# Mutating a nanobody against thioredoxin

The target is thioredoxin: MVHKVAKKAEFDSILKSHERVAVDFTATWCGPCKMIGPKFEKLAEKYSSIKFIKVDVDENSETSEAHGISAMPTFKFFKNGLEVDKLVGANEGELDKRLLNLASL

The starting nanobody, numbered sequentially rather than by an antibody scheme, is: QLQLVESGGGLVQAGGSLRLSCTASGSSDLMGWFRQGPGKEREFVASIYRSGGSTYYADSVKGRFTISRDNAKNTLYLQMNSLKSEDTAVYYCAALTPINDLAVELHWGKGTRVTVSS

Computed backbone of the complex, before any changes:
Amino acid sequence: MVHKVAKKAEFDSILKSHERVAVDFTATWCGPCKMIGPKFEKLAEKYSSIKFIKVDVDENSETSEAHGISAMPTFKFFKNGLEVDKLVGANEGELDKRLLNLASL
Amino acid sequence: QLQLVESGGGLVQAGGSLRLSCTASGSSDLMGWFRQGPGKEREFVASIYRSGGSTYYADSVKGRFTISRDNAKNTLYLQMNSLKSEDTAVYYCAALTPINDLAVELHWGKGTRVTVSS
């Protein structure tokens, strides 16, 4: 189950408190985002060692601006609070590949 | 880089009307309006597709606001009728342009202020 993080303070806290974090930067009016969202939810069940969250860039603009989001969907992958990978676009195969790699770091 | 410039904001009495405009420097498949009220998060208002003219509205504005576009002029409009004090916000024009089949790029204007007085 993917938690929607509405505030930057909560986002930063999650990065500090979880070893591995995967983030879906998304928007409700974004077509490709709607296609990949359910897949991201299912992948959260597969990779139990990774904290899955999402950020709606329209609702939480402070977080999306801090992370330089100008295209959607953008997935970012964090290890010990540091960005280690990024994927732009609704590519399920690439998403799974990046999650597998994050889980092994 | 797609540029978006809003106009038409101002002060209006409750129950009144305003028409917002947004001129884009190029074409875009999906355009929309968002707003940010005092102390609130930015929220979706309405969107419209270039092809077919399909429109979508937030529940809070349905029946009162009408989004439209003039594709020849690359201009987006928002007709706001029956305005309420809770419609007070900075209104932003936004556009999504495809990067490829799997991703879109988001573009924002600088906003135009609407104040509804009671």

All structures and effects on binding are computational predictions, not measurements.

## Mutant 1

Mutating the binder's glycine 32 to aspartate, leucine 102 to phenylalanine and valine 104 to isoleucine makes predicted binding far weaker. In the starting design, Leu102 lies against target Gly89, Ala90 and Asn91, and Val104 against target Cys30, Pro32 and Met72. They also form backbone hydrogen bonds to Ala90 and Met72, respectively. Larger side chains may disturb this close fit, but the mutant cannot be placed reliably. The starting design remains the current lead.

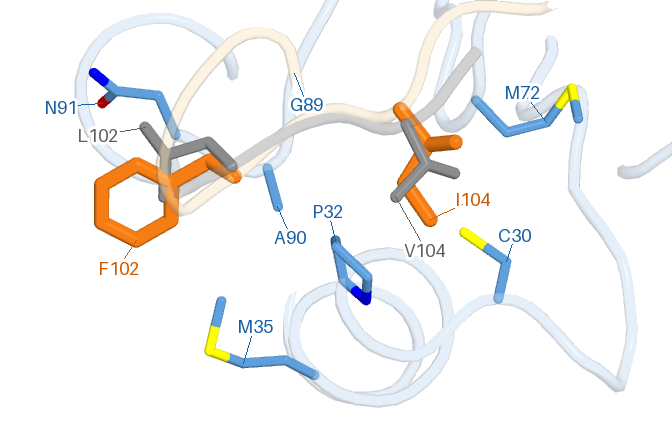
Leucine 102 to phenylalanine and valine 104 to isoleucine (old side chains gray, new orange), with target residues including Met72 and Ala90 in blue. Dashes in these pictures mark polar contacts in a single prediction; a bond that most other predictions lack is treated as absent in the text.

## Mutant 2

Carrying glycine 32 to isoleucine and alanine 103 to leucine, the modelled complex appears far less stable than the current lead. Binder Gly32 originally grazes target Trp29, while Ala103 skims target Pro32, Met72, Val88 and Gly89. No dependable arrangement emerges for the mutant, perhaps because one or both sites lack room for a large side chain. Neither mutation is kept.

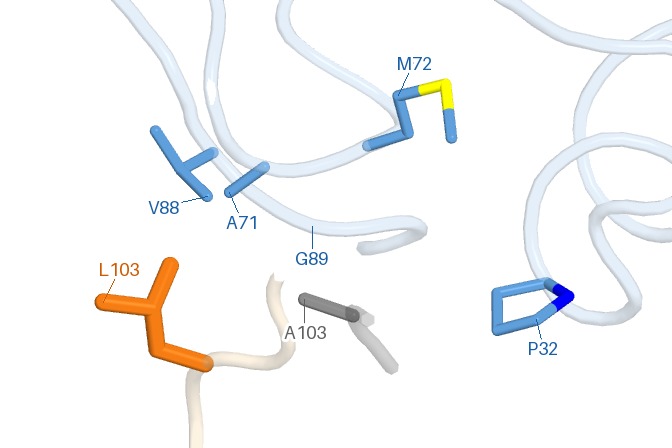
Alanine 103 to leucine, laid onto the earlier design's pose, near target Pro32, Met72 and Val88.

## Mutant 3

Against the current lead, the computed outcome of leucine 96 to valine, valine 104 to isoleucine and leucine 106 to arginine is negative for binding. Binder Leu96 normally rests on target Trp29 and Cys30, while Val104 and Leu106 both meet target Met72. A shorter residue at 96 might lose reach, but the mutant's placement is uncertain and no single mutation can be blamed. The set is dropped.

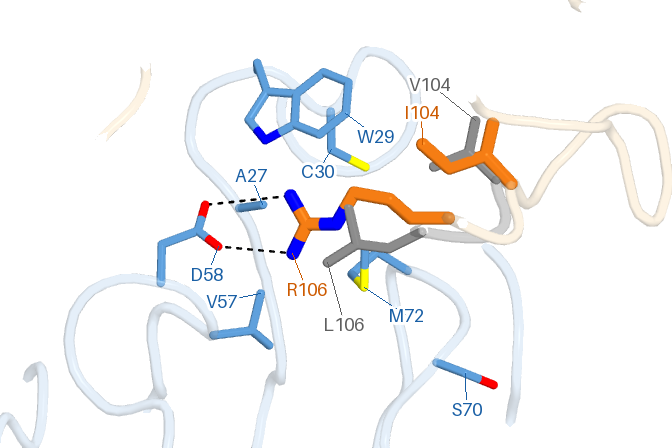
Valine 104 to isoleucine and leucine 106 to arginine, near target Trp29, Asp58 and Met72.

## Mutant 4

With leucine 30 to serine, tyrosine 49 to phenylalanine and serine 54 to threonine, the complex is predicted to strengthen. Binder Ser30 keeps leucine's contact with target Trp29, and Phe49 now settles against that ring, where tyrosine had no lasting contact. Position 54 stays off the target. Binder Leu106 also reaches Trp29, while Trp108 leaves target Asp58. Fuller enclosure of the tryptophan may help, though the credit cannot be divided. This becomes the current lead.

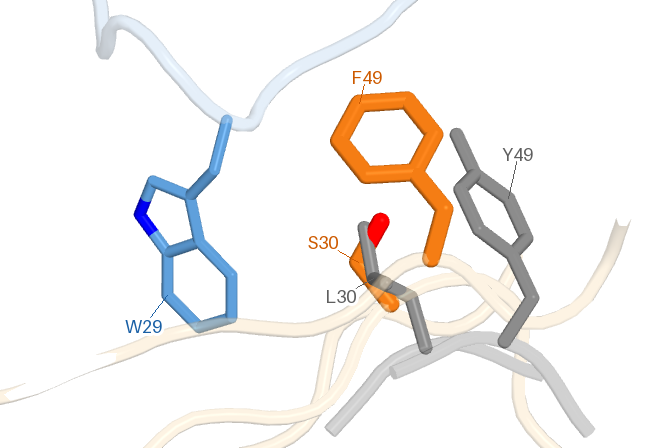
Leucine 30 to serine and tyrosine 49 to phenylalanine, beside target Trp29.

## Mutant 5

Mutating serine 30 to threonine and serine 47 to isoleucine leaves predicted binding about the same. Both binder positions touch target Trp29 before and after, so the added nonpolar bulk seems to fit without offering an advantage. The current lead is retained.

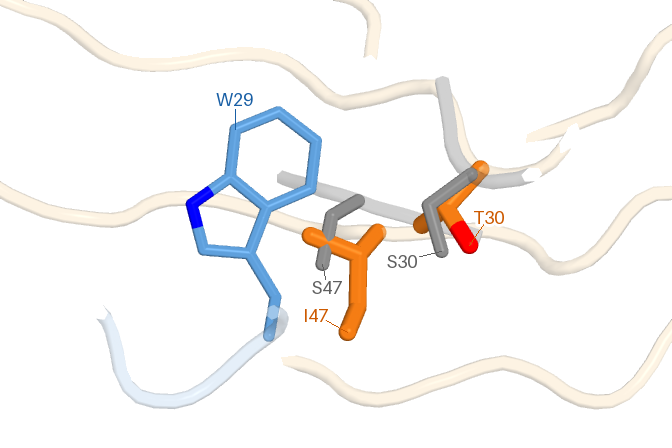
Serine 30 to threonine and serine 47 to isoleucine, beside target Trp29.

## Mutant 6

Carrying methionine 31 to isoleucine and leucine 96 to tyrosine, the modelled complex appears much less stable than the current lead. Binder Met31 only brushes target Trp29, whereas Leu96 sits against both Trp29 and Cys30. Tyrosine's large ring may crowd that site, although the mutant yields no trustworthy structure to confirm it. Both mutations are discarded.

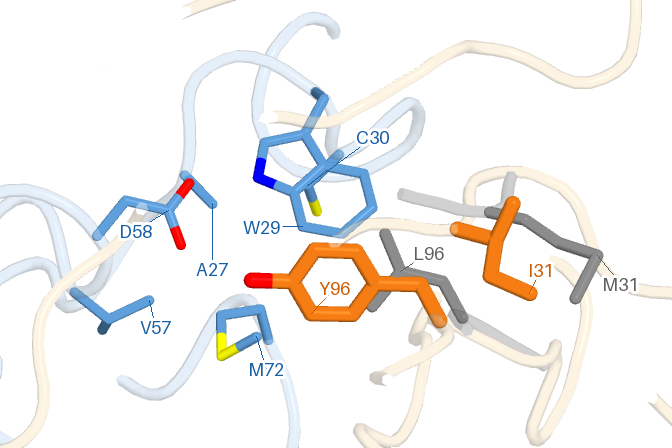
Leucine 96 to tyrosine and methionine 31 to isoleucine, near target Trp29, Cys30 and Met72.

## Mutant 7

For serine 30 to isoleucine with leucine 102 to valine, the computed outcome is strongly negative for binding. In the current lead, which stays, Ser30 meets target Trp29 and Leu102 covers target Gly89 through Asn91. Valine may be too short for that loop, or isoleucine awkward beside the tryptophan. The mutant's position is too uncertain to tell.

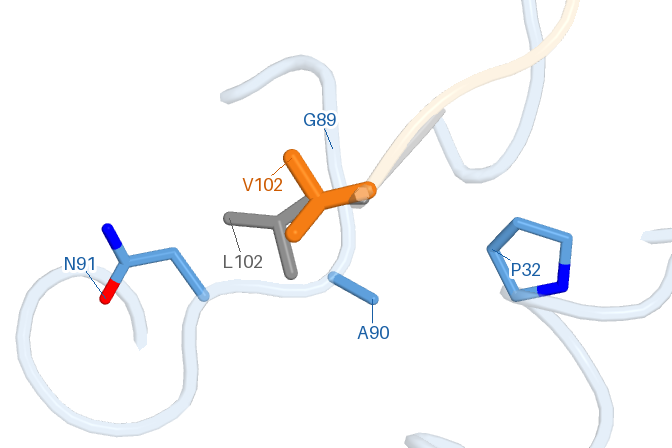
Leucine 102 to valine, near target Gly89, Ala90 and Asn91.

## Mutant 8

After aspartate 101 to proline and glutamate 105 to lysine, the complex is predicted to hold about as well as before. Binder position 101 still only grazes target Pro32, and 105 still skims target Ser70 and Ala71. Such marginal contact may explain why even a charge reversal passes with little effect. The current lead is unchanged.

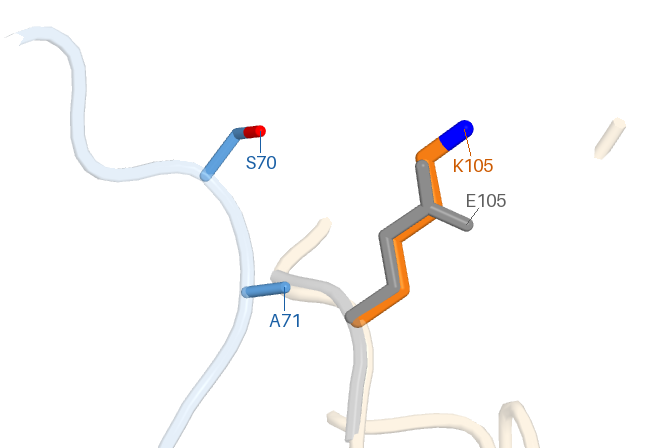
Glutamate 105 to lysine, beside target Ser70 and Ala71.

## Mutant 9

Mutating serine 47 to aspartate and leucine 96 to tyrosine makes predicted binding far weaker. Both original residues lie against target Trp29, and the mutant has no reliable placement. Tyrosine at 96 again accompanies a large loss, but burying aspartate's charge beside an aromatic ring could also be costly. Neither is carried forward.

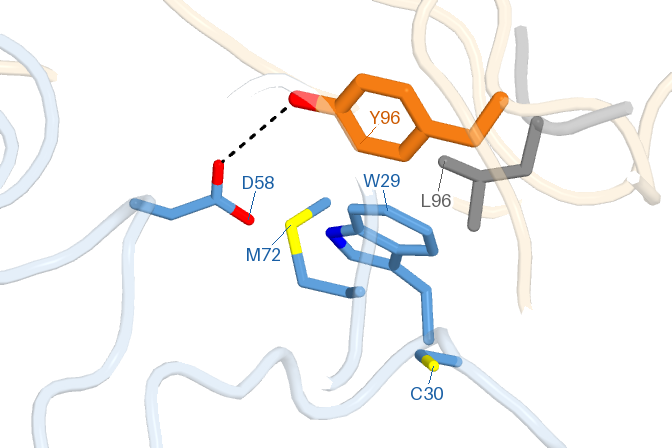
Leucine 96 to tyrosine, near target Trp29, Cys30, Asp58 and Met72.

## Mutant 10

Carrying serine 30 to valine and alanine 103 to glutamine, the modelled complex appears far less stable than the current lead. Binder Ser30 contacts target Trp29, and Ala103 lightly touches a patch including target Met72, Pro73 and Val88. The new contacts cannot be trusted, but this result and mutant 2 both suggest limited room at 103, without isolating it. The pair is dropped.

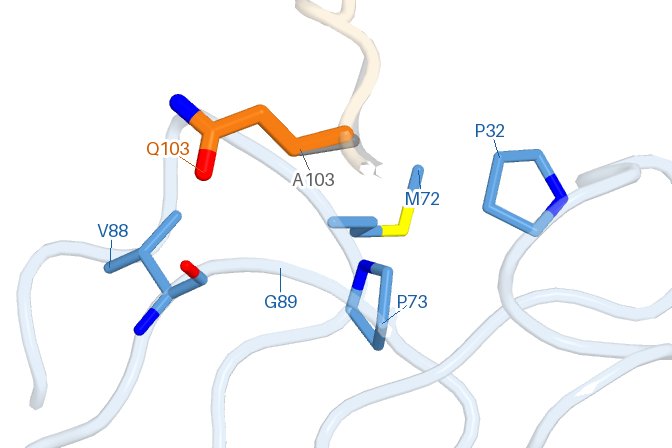
Alanine 103 to glutamine, near target Met72, Pro73 and Val88.

## Mutant 11

Against the current lead, the computed outcome of phenylalanine 49 to tyrosine and threonine 54 to asparagine is roughly flat for binding. Binder position 49 loses its hold on target Trp29, Val104 loses target Cys30, and 54 remains out of contact. These losses do not explain the even result, which cautions against crediting Phe49 alone for mutant 4. The current lead keeps Phe49 and Thr54.

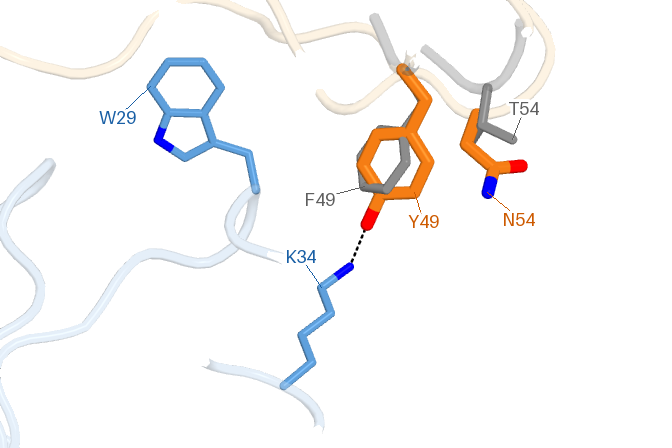
Phenylalanine 49 to tyrosine and threonine 54 to asparagine, with target Trp29 and Lys34.

## Mutant 12

Owing to leucine 96 to threonine and aspartate 101 to serine, the complex is predicted to weaken. Binder Thr96 still meets target Trp29 but no longer reaches Cys30, while position 101 keeps its glancing contact with target Pro32. The shorter, more polar side chain at 96 is the likelier cause, since it covers less of this nonpolar surface. The current lead stands.

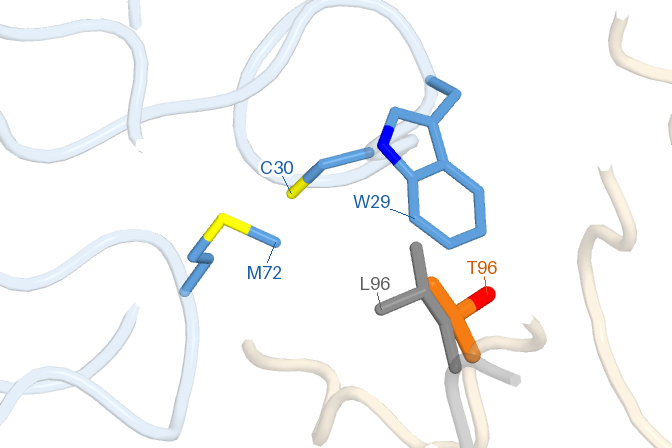
Leucine 96 to threonine, near target Trp29, Cys30 and Met72.

## Mutant 13

Mutating proline 98 to arginine and leucine 106 to arginine makes predicted binding far stronger. Binder Arg98 rests on target Pro32, where proline had no lasting contact. Arg106 loses a backbone hydrogen bond to target Ser70 but keeps contact with Trp29 and adds a salt bridge to Asp58. Binder Tyr56 also gains a hydrogen bond to target Lys34.

Arginine plausibly suits 106 because its hydrocarbon stem can lie along the ring while its charged tip reaches the acid. Its presence in mutant 3 suggests that the loss there reflects the accompanying mutations or the different background. Both arginines enter the current lead.

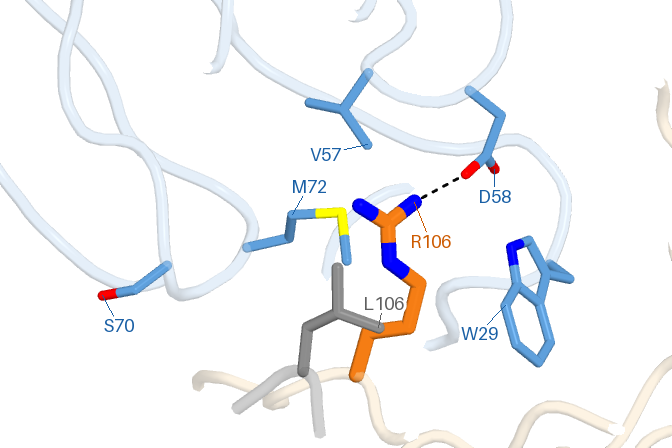
Leucine 106 to arginine, near target Trp29, Asp58 and Ser70.

## Mutant 14

Carrying arginine 50 to tryptophan and aspartate 101 to proline, the modelled complex appears more stable than the current lead. Binder position 50 makes no lasting contact either way, and 101 still only brushes target Pro32, so direct contacts do not explain the gain. Elsewhere, binder Phe49 gains target Cys30, and Ser30 stops resting against target Trp29. Proline may stiffen its loop, although it brings no evident benefit in mutant 8. Both mutations are kept.

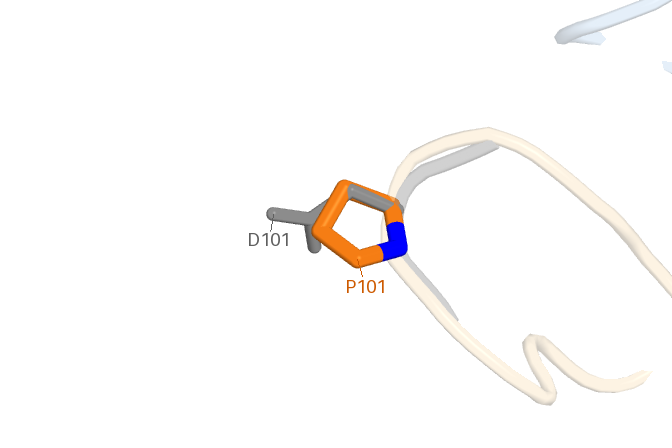
Aspartate 101 to proline, with no target residue close enough to be drawn.

## Mutant 15

For serine 30 to aspartate with phenylalanine 49 to proline, the computed outcome is strongly negative for binding. In the current lead, Ser30 hydrogen-bonds to the backbone of target Trp29, and Phe49 spans target Trp29, Cys30, Gly31 and Lys34. Asp30 merely grazes Trp29, Pro49 loses the ring's contacts, and binder Tyr56 loses its bond to Lys34. Proline may also distort the local backbone. Both mutations are rejected.

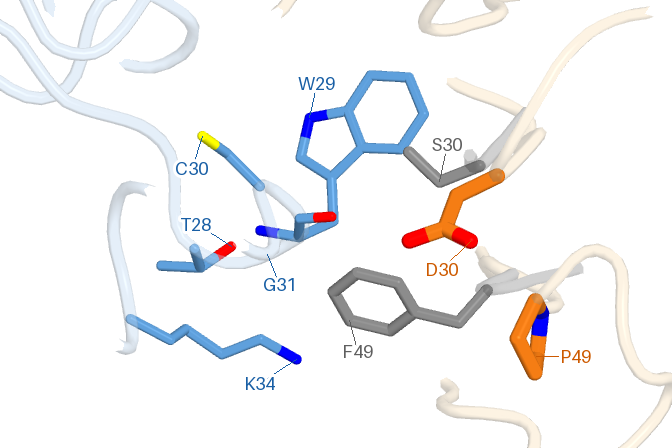
Phenylalanine 49 to proline and serine 30 to aspartate, near target Trp29, Gly31 and Lys34.

## Mutant 16

With glycine 52 to serine and arginine 106 to lysine, the complex is predicted to strengthen. Binder Lys106 preserves both the contact with target Trp29 and the salt bridge to Asp58, while position 52 stays off the target. Lysine may fit more neatly, or serine may restrain its loop, but the unchanged contacts do not settle it. Both mutations are carried forward.

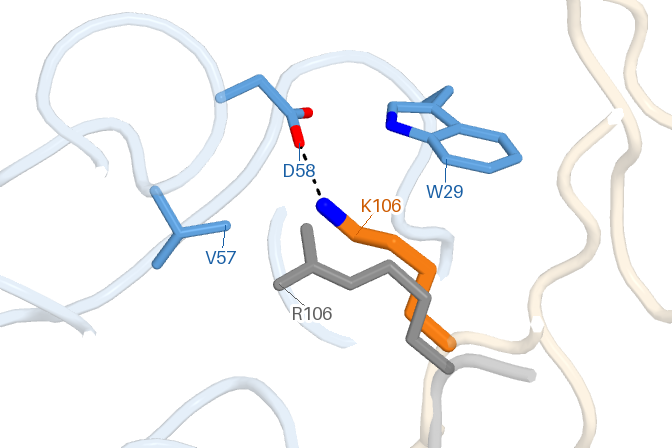
Arginine 106 to lysine, near target Trp29, Val57 and Asp58.

## What thioredoxin wants from a binder

Mutant 16 is the best design overall, with a confidently modelled interface and far stronger predicted binding than the start: QLQLVESGGGLVQAGGSLRLSCTASGSSDSMGWFRQGPGKEREFVASIFWSSGTTYYADSVKGRFTISRDNAKNTLYLQMNSLKSEDTAVYYCAALTRINPLAVEKHWGKGTRVTVSS

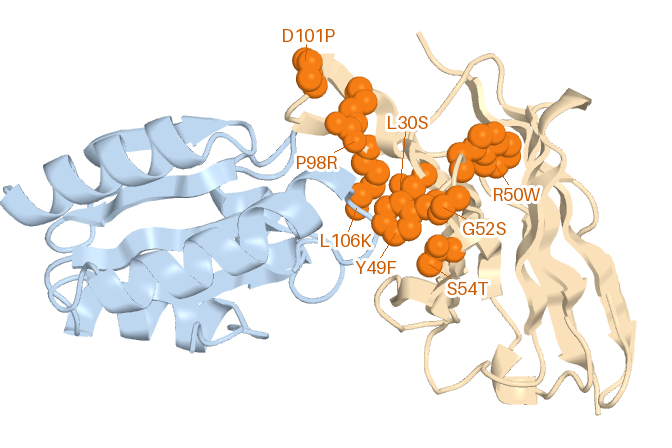
The final complex, with the target pale blue, the binder pale orange and side chains that differ from the start as orange spheres.

The predictions favor surrounding target Trp29 with binder Phe34, Ser47, Phe49, Ala94 and Leu96, with a small polar Ser30 bonding to its backbone. At 106 they favor a long, positive side chain, lysine or arginine, that touches the same ring and pairs with target Asp58. Nonpolar Leu102 and Val104 anchor the binder's long loop, combining side-chain contact with backbone hydrogen bonds to target Ala90 and Met72. Binder Arg98 adds contact with target Pro32.

The predictions disfavor enlarging binder Gly32, Ala103 or Val104, replacing Leu96 or Leu102 with shorter or aromatic residues, and placing aspartate at 30 or 47 or proline at 49. Each of these mutations is tested only alongside others, so the individual preferences remain inferences.